# Design review: a minibinder against an Actinomycetes GNAT family N-acetyltransferase

The binder covers a mostly nonpolar surface on a GNAT family N-acetyltransferase from Actinomycetes. The end of a target helix lies beside strand and loop residues rich in proline and leucine, with charged side chains around the edge. All structures and binding effects described here are computed, and none has been measured.

Target sequence: MTWKVTPVDIDSQAAQGELRAYYAELVSRYFDRPATPESVDAAMADEPSGDLAPPTGLFLLAEYGGTVGGCVGVRLIERAGQLEPHLRRGTEALREPQVAELTRLFVRPECRGSGGGAALLAAAEEAARVLGVHLLRMDTRKDLVEARALYTRHGYTEVPAFNEEPYADHWFAKHLA

Starting binder sequence: MAGKSYEELYEFFKDNEEAFLEFLREDRGASDDISPEMLAMLMKVFAANPRKLEAFLEFLRRRR

Predicted starting complex, target first:
């Protein structure tokens, strides 16, 4: 049995279903109790996902055995808040650097342990590379130890903070070839 | 391509699908197995992003 990862419309029923599951897990872990529908609604409204669609991003779903079991978003960032050309650091003159953020990385609990996180990362990295992304970044909460381990195993390194997200505790990056 | 609507630019990519696939494979390192869903999404991103659109137009100019 293998994972199949494909892009989907962020507004589709399948994408919204995975986003709800993702926020239910985040809320449940934050408060150490089951999330309520109202708390998930509030979390989703506080962090809108509409930019995880062309032209600003992509949203990917992963299926395992024909069942949707996870997701990840790719958000394209013009210059991570910087305006200077990437040439400023002695990089090749003919490249236009692009940074992207991975967000909403999630594998449903019943699907864990079968390589879903790795499959989602691989698919997101390929999509980002094709879009011209040279640096892939993400942040994560301190209570999501499994995500930190996944990133480390897949070649991401911890870096200084690059944003001021209120719930971010760790920041990771990977150069794409 | 200045002055073109997003819909016109998206149609441009669809009309040039084979060249766009060549661009993705040769210039962007895409695998040979790009799904139709991924290809359509990539066209939408390129059509709506002036720097990405210009990268494809430059590829077309180089190939003649």
């Amino acid at each position: 049995m293998t994972w199949k990862v494909t892009p989907v419309d962020i507004d589709s029923q399948a994408a919204q279903g995975e986003l709800r599951a993702y926020y239910a897990e985040l809320v449940s872990r934050y408060f150490d109790r089951p999330a309520t529908p109202e708390s998930v609604d509030a979390a989703m409204a506080d962090e809108p996902s509409g930019d995880l669609a062309p032209p600003t991003g992509l949203f990917l779903l992963a299926e395992y055995g024909g069942t949707v079991g996870g997701c990840v978003g790719v958000r394209l960032i013009e210059r991570a808040g910087q305006l200077e050309p990437h040439l400023r650091r002695g990089t090749e003159a003919l490249r236009e650097p692009q940074v992207a953020e991975l967000t909403r990385l999630f594998v449903r609990p019943e699907c864990r342990g079968s390589g879903g996180g790795a499959a989602l990362l691989a698919a997101a990295e390929e999509a980002a590379r094709v879009l011209g992304v040279h640096l892939l970044r993400m942040d994560t909460r301190k209570d999501l130890v499994e995500a930190r381990a996944l990133y480390t195993r897949h070649g991401y390194t911890e870096v200084p903070a690059f944003n001021e997200e209120p719930y971010a505790d760790h920041w990771f990056a990977k150069h794409l070839a | 391509m200045a002055g073109k609507s997003y819909e016109e630019l998206y149609e441009f990519f669809k009309d040039n699908e084979e060249a766009f696939l060549e661009f993705l494979r040769e210039d962007r390192g895409a695998s040979d197995d790009i799904s139709p869903e991924m290809l359509a999404m990539l066209m939408k991103v390129f059509a709506a992003n002036p720097r990405k659109l210009e990268a494809f137009l430059e590829f077309l100019r180089r190939r003649r």

The target helix contributes E126, A127, R129, V130 and L131, followed by G132. The strands contribute P7 and L58, and a loop supplies P54 and P55.

Helix 2 of the binder lies across this surface. Its E37, M38 and M41 meet target P7, its M41, K44 and V45 meet P54, and its L42, V45 and F46 gather around L131. Binder R28 and K52 hydrogen bond to the backbone at the end of the target helix. This design is the first running best.

## Variant 1: E37M, M41W and R51H

Together, E37M, M41W and R51H are predicted to weaken binding relative to the starting design. In helix 2, M37 keeps the contact with target P7, while W41 retains P7, P54 and L58 and extends to V8 and D9. In helix 3, H51 rests against target E96, which the arginine only grazes. Binder R28 loses target G132. The broader coverage brings no benefit, and the contacts do not show which substitution is responsible.

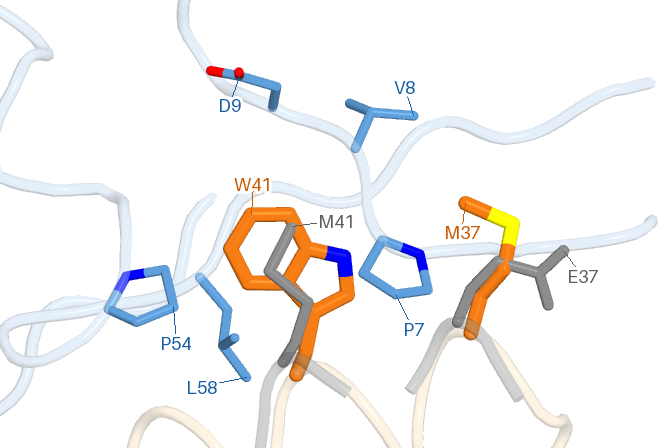
M41W and E37M, with old side chains in gray, new ones in orange, and target P7, V8, D9, P54 and L58 in blue. Here and below, any dashes link polar atoms that lie close in one sampled model; the text follows the consensus of the predictions, so the two can differ.

## Variant 2: L24W, R28L and V45I

The combination of L24W, R28L and V45I is predicted to be severely damaging. W24 and L28 in helix 1 still touch target V130, and I45 still meets P54 and L131. Leucine cannot reproduce the arginine's hydrogen bond to the V130 backbone, however, and the G132 contact also goes. That loss is a plausible cause, though it is not isolated here. New contacts from helix 3 to target A93 and L94 do not compensate.

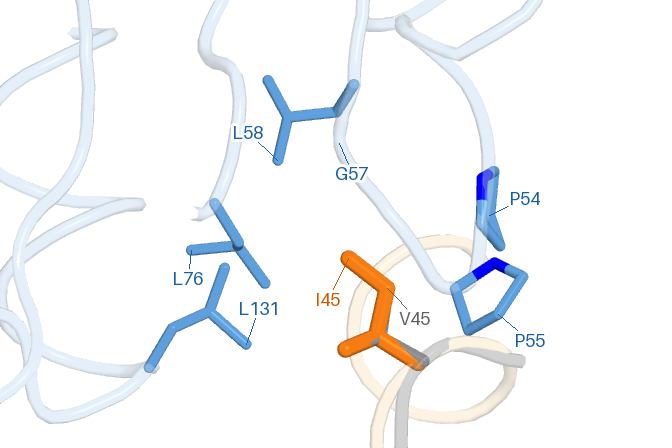
V45I among target P54, P55, L58, L76 and L131.

## Variant 3: E37Y, M38I and R51H

With E37Y, M38I and R51H, binding is predicted to weaken greatly. In the running best, E37 and M38 lie against target P7, and M38 also reaches A127. The variant cannot be placed reliably on the target, so its contacts are unknown. A branched isoleucine may fit poorly where flexible methionine spans strand and helix, but the other substitutions could also contribute.

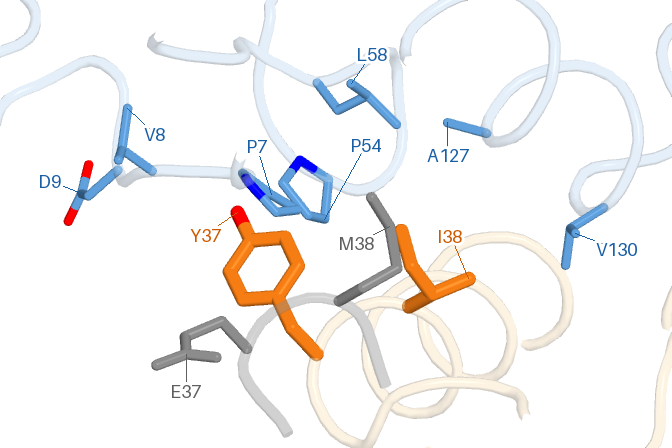
M38I and E37Y with target residues including P7, L58, A127 and V130.

## Variant 4: L42E, F46W and K52R

Introducing L42E, F46W and K52R is predicted to be highly damaging. Beforehand, L42 covers target V130 and L131, F46 touches L131, and K52 bonds to the L131 backbone. Afterward, no dependable binding arrangement emerges. Burying the charge of E42 against nonpolar side chains is a likely cost, and the bulk of W46 may add to it.

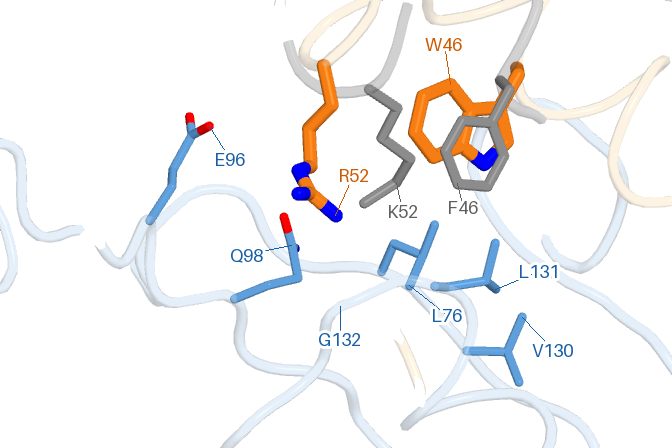
K52R and F46W, laid onto the earlier design's pose, near target L76, Q98, V130 and L131.

## Variant 5: R28Y, S31P and M38F

R28Y, S31P and M38F are jointly predicted to weaken binding sharply. Y28 lies along target V130, L131 and G132 and bonds to R129 through its own backbone, but the hydrogen bond to V130 is gone. In the binder's loop, P31 touches target E126 without serine's hydrogen bonds, since proline has neither a hydroxyl nor a backbone NH. F38 adds target L60, and binder A30 gains V130. The extra nonpolar contact seems a poor exchange for the lost polar bonds.

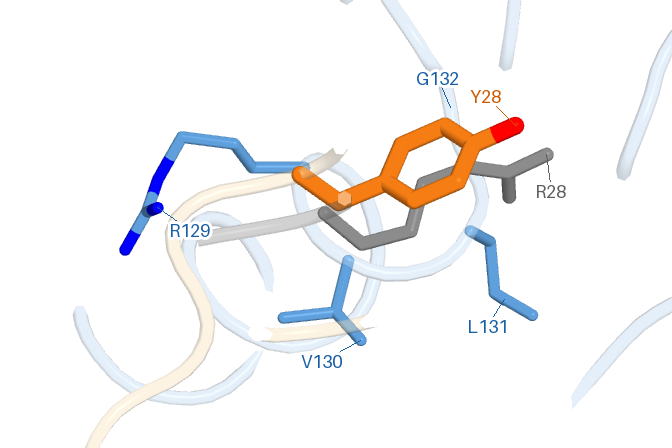
R28Y beside target R129, V130, L131 and G132.

## Variant 6: L24I, V45K and A48M

The variant carrying L24I, V45K and A48M is predicted to bind far more weakly than the starting design. Originally, L24 touches target V130, V45 sits between P54 and L131, and A48 meets P55. The variant's placement is too uncertain for a comparison. Lysine would bring a charge into a nonpolar site and methionine might crowd the proline loop, so either could be at fault.

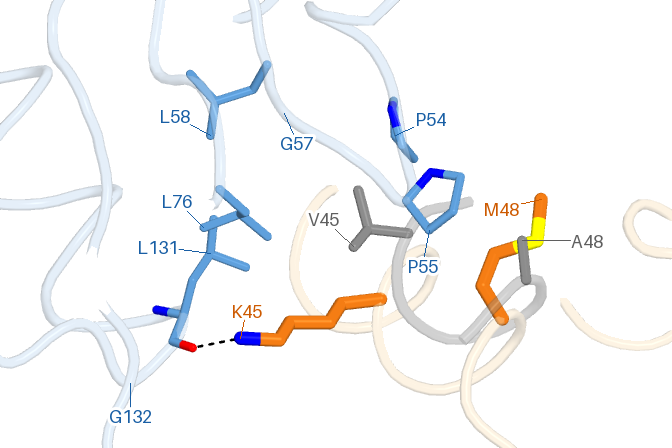
V45K and A48M with target P54, P55, L58, L76 and L131.

## Variant 7: A48G

On its own, A48G is predicted to strengthen binding. The alanine at the end of helix 2 presses against target P55, whereas glycine only brushes it. Removing the methyl group may let the helix settle closer to the loop, or ease the turn that follows. In keeping with a small adjustment, binder V45 now reaches P55 and R28 adds hydrogen bonds to target R129 and L131, although S31 loosens from E126. This variant becomes the running best, and A48G is carried forward.

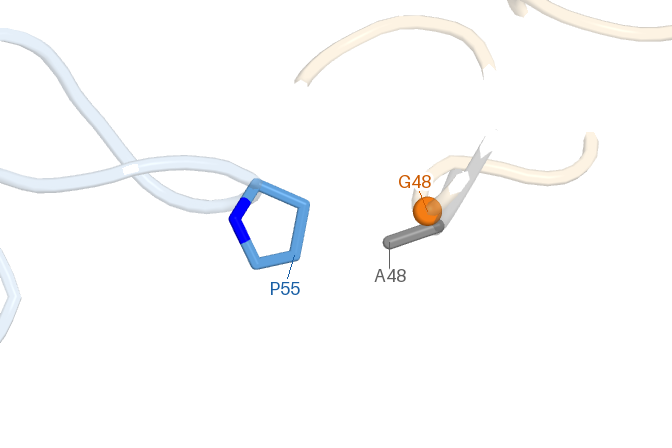
A48G next to target P55.

## Variant 8: N49V

N49V is predicted to be tolerated, with binding about level with the A48G design. In the loop after helix 2, asparagine and valine both make only glancing contact with target P55 and E78, which may explain why polarity matters little here. Binder K52 loses its nonpolar contact with L131 at no evident cost. The substitution is not kept.

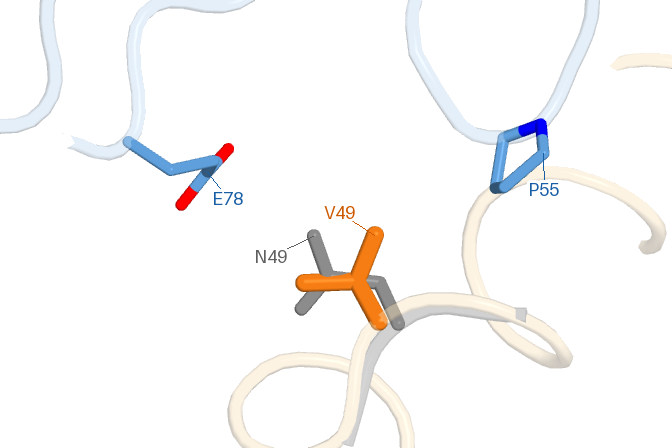
N49V near target P55 and E78.

## Variant 9: E37L, M38L and V45F

Combining E37L, M38L and V45F is predicted to be very damaging. All three lie in helix 2, where the original residues collectively cover target P7, A127, P54, P55 and L131. No trustworthy bound structure results. Because the new side chains are all nonpolar, shape is a reasonable suspect, particularly a large ring in the space that valine fills.

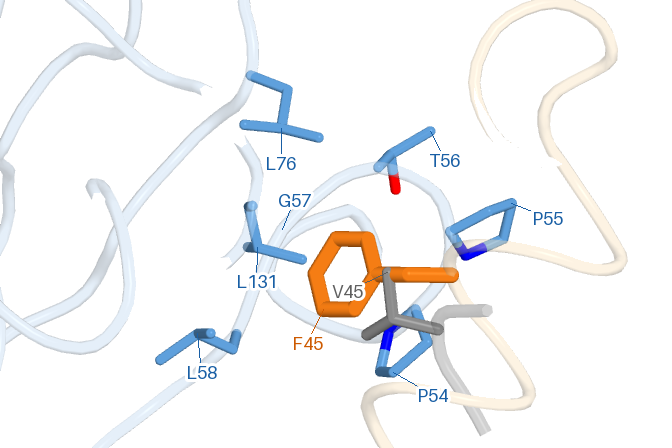
V45F among target P54, P55, G57, L58, L76 and L131.

## Variant 10: S31Y, V45E and G48I

A large loss of binding is predicted for S31Y, V45E and G48I. In the running best, S31 and G48 only skim target E126 and P55, while V45 nestles against P54, P55 and L131. The variant's position is unresolved. E45 would put a charge against nonpolar residues, and I48 adds bulk where trimming is favored, but their effects cannot be separated from that of Y31.

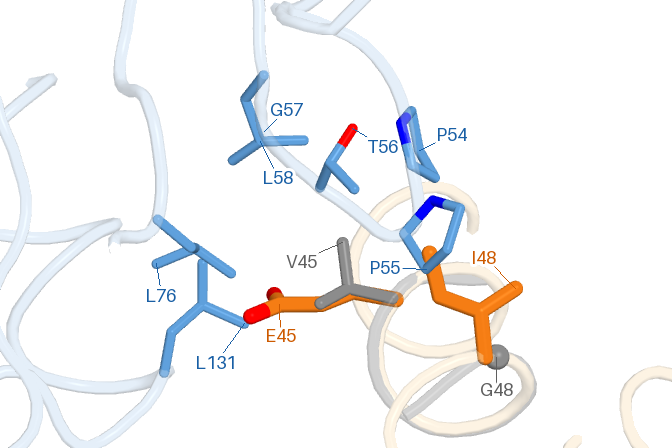
V45E and G48I, laid onto the earlier design's pose, with target P54, P55, L58 and L131.

## Variant 11: R28P, V45F and N49S

As a set, R28P, V45F and N49S are predicted to weaken binding severely. P28 has no lasting contact with the target and may distort helix 1. F45 reaches further, to target G57 and L76, while S49 stays marginal near P55. The binder shifts, bringing its F23, E26 and D27 to target G90 and T91, and both F46 and K52 lose their hold on L131. The new contacts apparently cannot replace those at the target helix end.

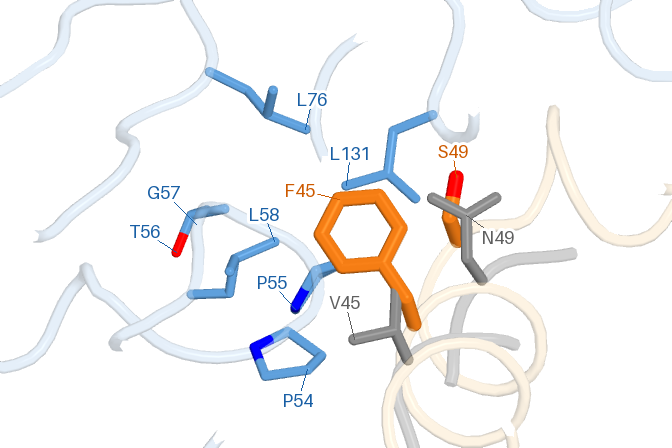
V45F and N49S with target P54, P55, G57, L76 and L131.

## Variant 12: R51F

The substitution R51F is predicted to leave binding essentially unchanged. A faint contact with target E96 gives way to equally faint ones with Q82 and L83, suggesting that the ring finds little to settle against. Binder R28 loses its bond to the L131 backbone without an apparent penalty. The running best keeps R51.

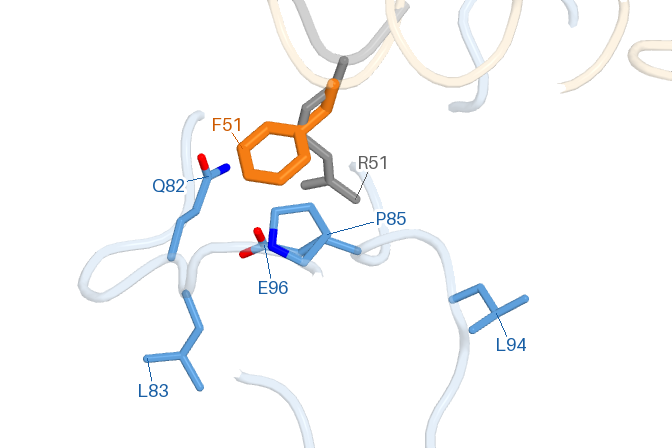
R51F near target Q82, L83, P85, L94 and E96.

## Variant 13: R51S

R51S is predicted to be tolerated, without a gain. The short serine makes no persistent target contact. Elsewhere, binder V45 trades target P55 for L58, N49 bonds to the P55 backbone, and K52 loses its nonpolar contact with L131. Since a large ring and a small polar group fare alike, position 51 appears peripheral. R51S is not carried forward.

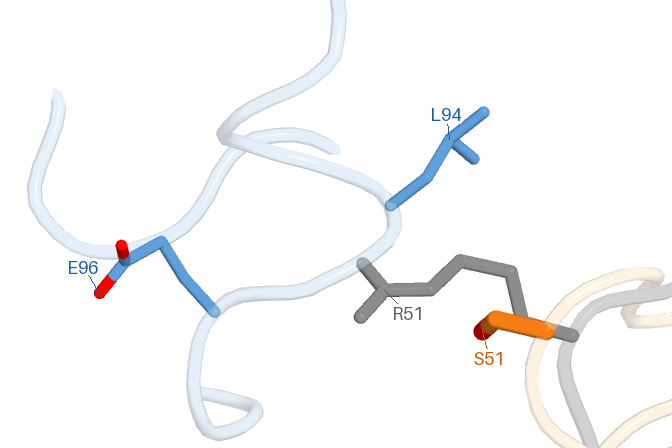
R51S with target L94 and E96.

## Variant 14: K52H

K52H is predicted to be damaging relative to the running best. At this helix 3 position, histidine preserves both the hydrogen bond to the target L131 backbone and the nonpolar contact, and binder R51 gains bonds to E96 and Q98. Binder R28 loses its bond to L131, but that also happens harmlessly with R51F. The contacts do not explain the decline.

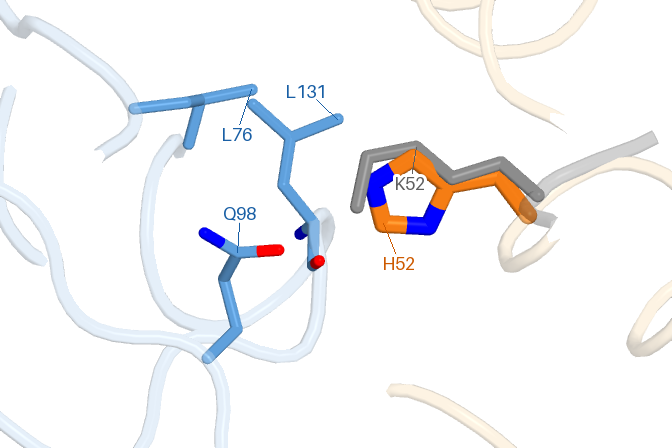
K52H beside target L76, Q98 and L131.

## Variant 15: K52R

With K52R, predicted binding stays about the same. Arginine maintains both of lysine's interactions with target L131, while binder V45 exchanges P55 for L58. A helix end exposes backbone carbonyls that suit a long, positively charged donor, which may be why lysine and arginine outperform the shorter, mostly neutral histidine. The running best retains K52.

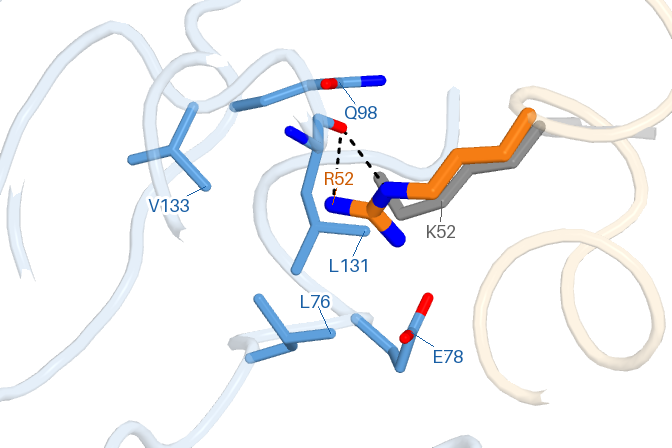
K52R with target L76, E78, Q98, L131 and V133.

## Variant 16: R28D

Taken alone, R28D is predicted to weaken binding. Arginine hydrogen bonds with target R129 and the backbones of V130 and L131, and lies against V130 and G132. Aspartate leaves only a slight touch on R129, and binder K52 also loses its nonpolar contact with L131. A short, negative side chain cannot donate hydrogen bonds to those carbonyls, so the result supports a role for R28 in capping the target helix.

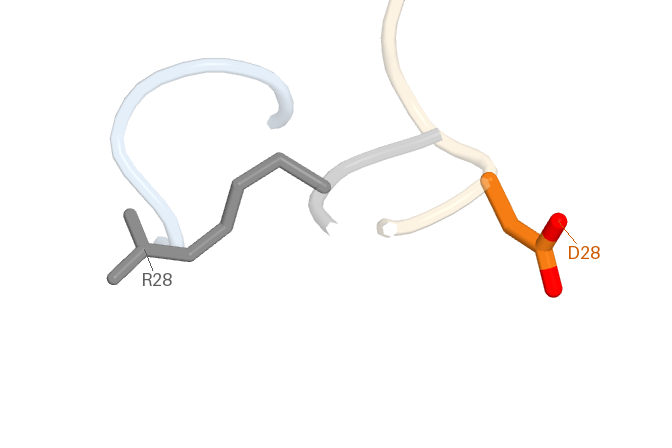
R28D, with the old binder laid onto the new pose and no target residue close enough to be drawn.

## Variant 17: L9K, D27E and M41F

Together, L9K, D27E and M41F are predicted to be advantageous. F41 keeps methionine's contacts with target P7, V8, P54 and L58 and adds D9, plausibly because a flat ring suits this proline-rich patch. Binder R28 loses its bond to L131. Positions 9 and 27 in helix 1 have no sustained target contact before or after.

M41F is the most direct explanation, but K9 and E27 could affect the binder's fold or charge, so credit remains shared. Tryptophan reaches the same target residues in variant 1, which fares worse with different accompanying substitutions, so reach alone is no guarantee. All three substitutions join the running best.

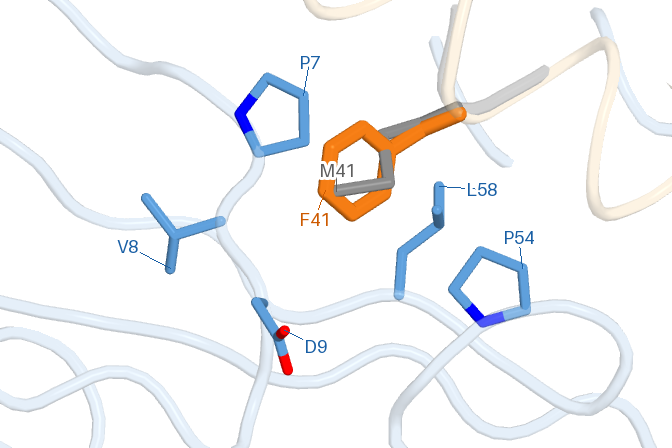
M41F with target P7, V8, D9, P54 and L58.

## The design with L9K, D27E, M41F and A48G

Variant 17 is the best design overall and is predicted to bind far more strongly than the start. Its interface is modelled with confidence, and includes a hydrogen bond from binder S31 to target E126 and a salt bridge from binder R51 to target E96.

Final binder sequence: MAGKSYEEKYEFFKDNEEAFLEFLREERGASDDISPEMLAFLMKVFAGNPRKLEAFLEFLRRRR

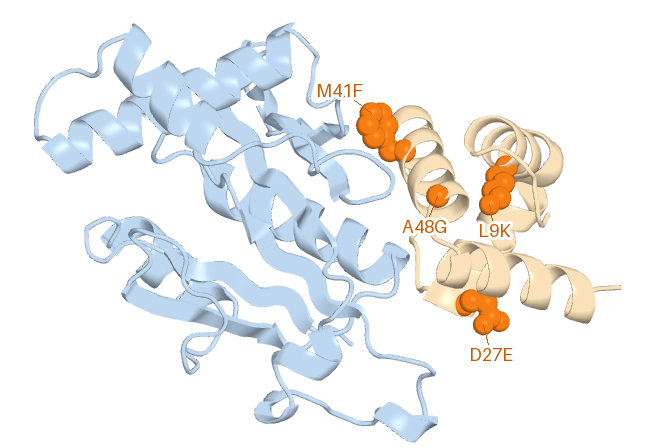
The whole final complex, with the target in pale blue, the binder in pale orange, and side chains that differ from the start as orange spheres.

## What this target wants from a binder

The predictions favor a closely fitted nonpolar face on helix 2. Binder M38 spans target P7 and A127, F41 covers the patch around P7, P54 and L58, and L42, a compact V45 and F46 surround L131. Glycine is preferred to alanine at position 48, opposite target P55, and this is the only gain traced to a single substitution.

They also favor long, positive hydrogen bond donors facing the backbone of target V130 and L131: arginine at binder position 28, and lysine or arginine at 52. Positions 49 and 51 appear more permissive.

The clearest substitutions to avoid are R28D and K52H, each predicted to weaken binding alone. Charges at 42 or 45, larger side chains at 45 or 48, and replacements for L24, S31, E37 or M38 also warrant caution, although that evidence comes only from combined substitutions. Added contacts are not predicted to rescue variants that give up the hydrogen bonds at the target helix end.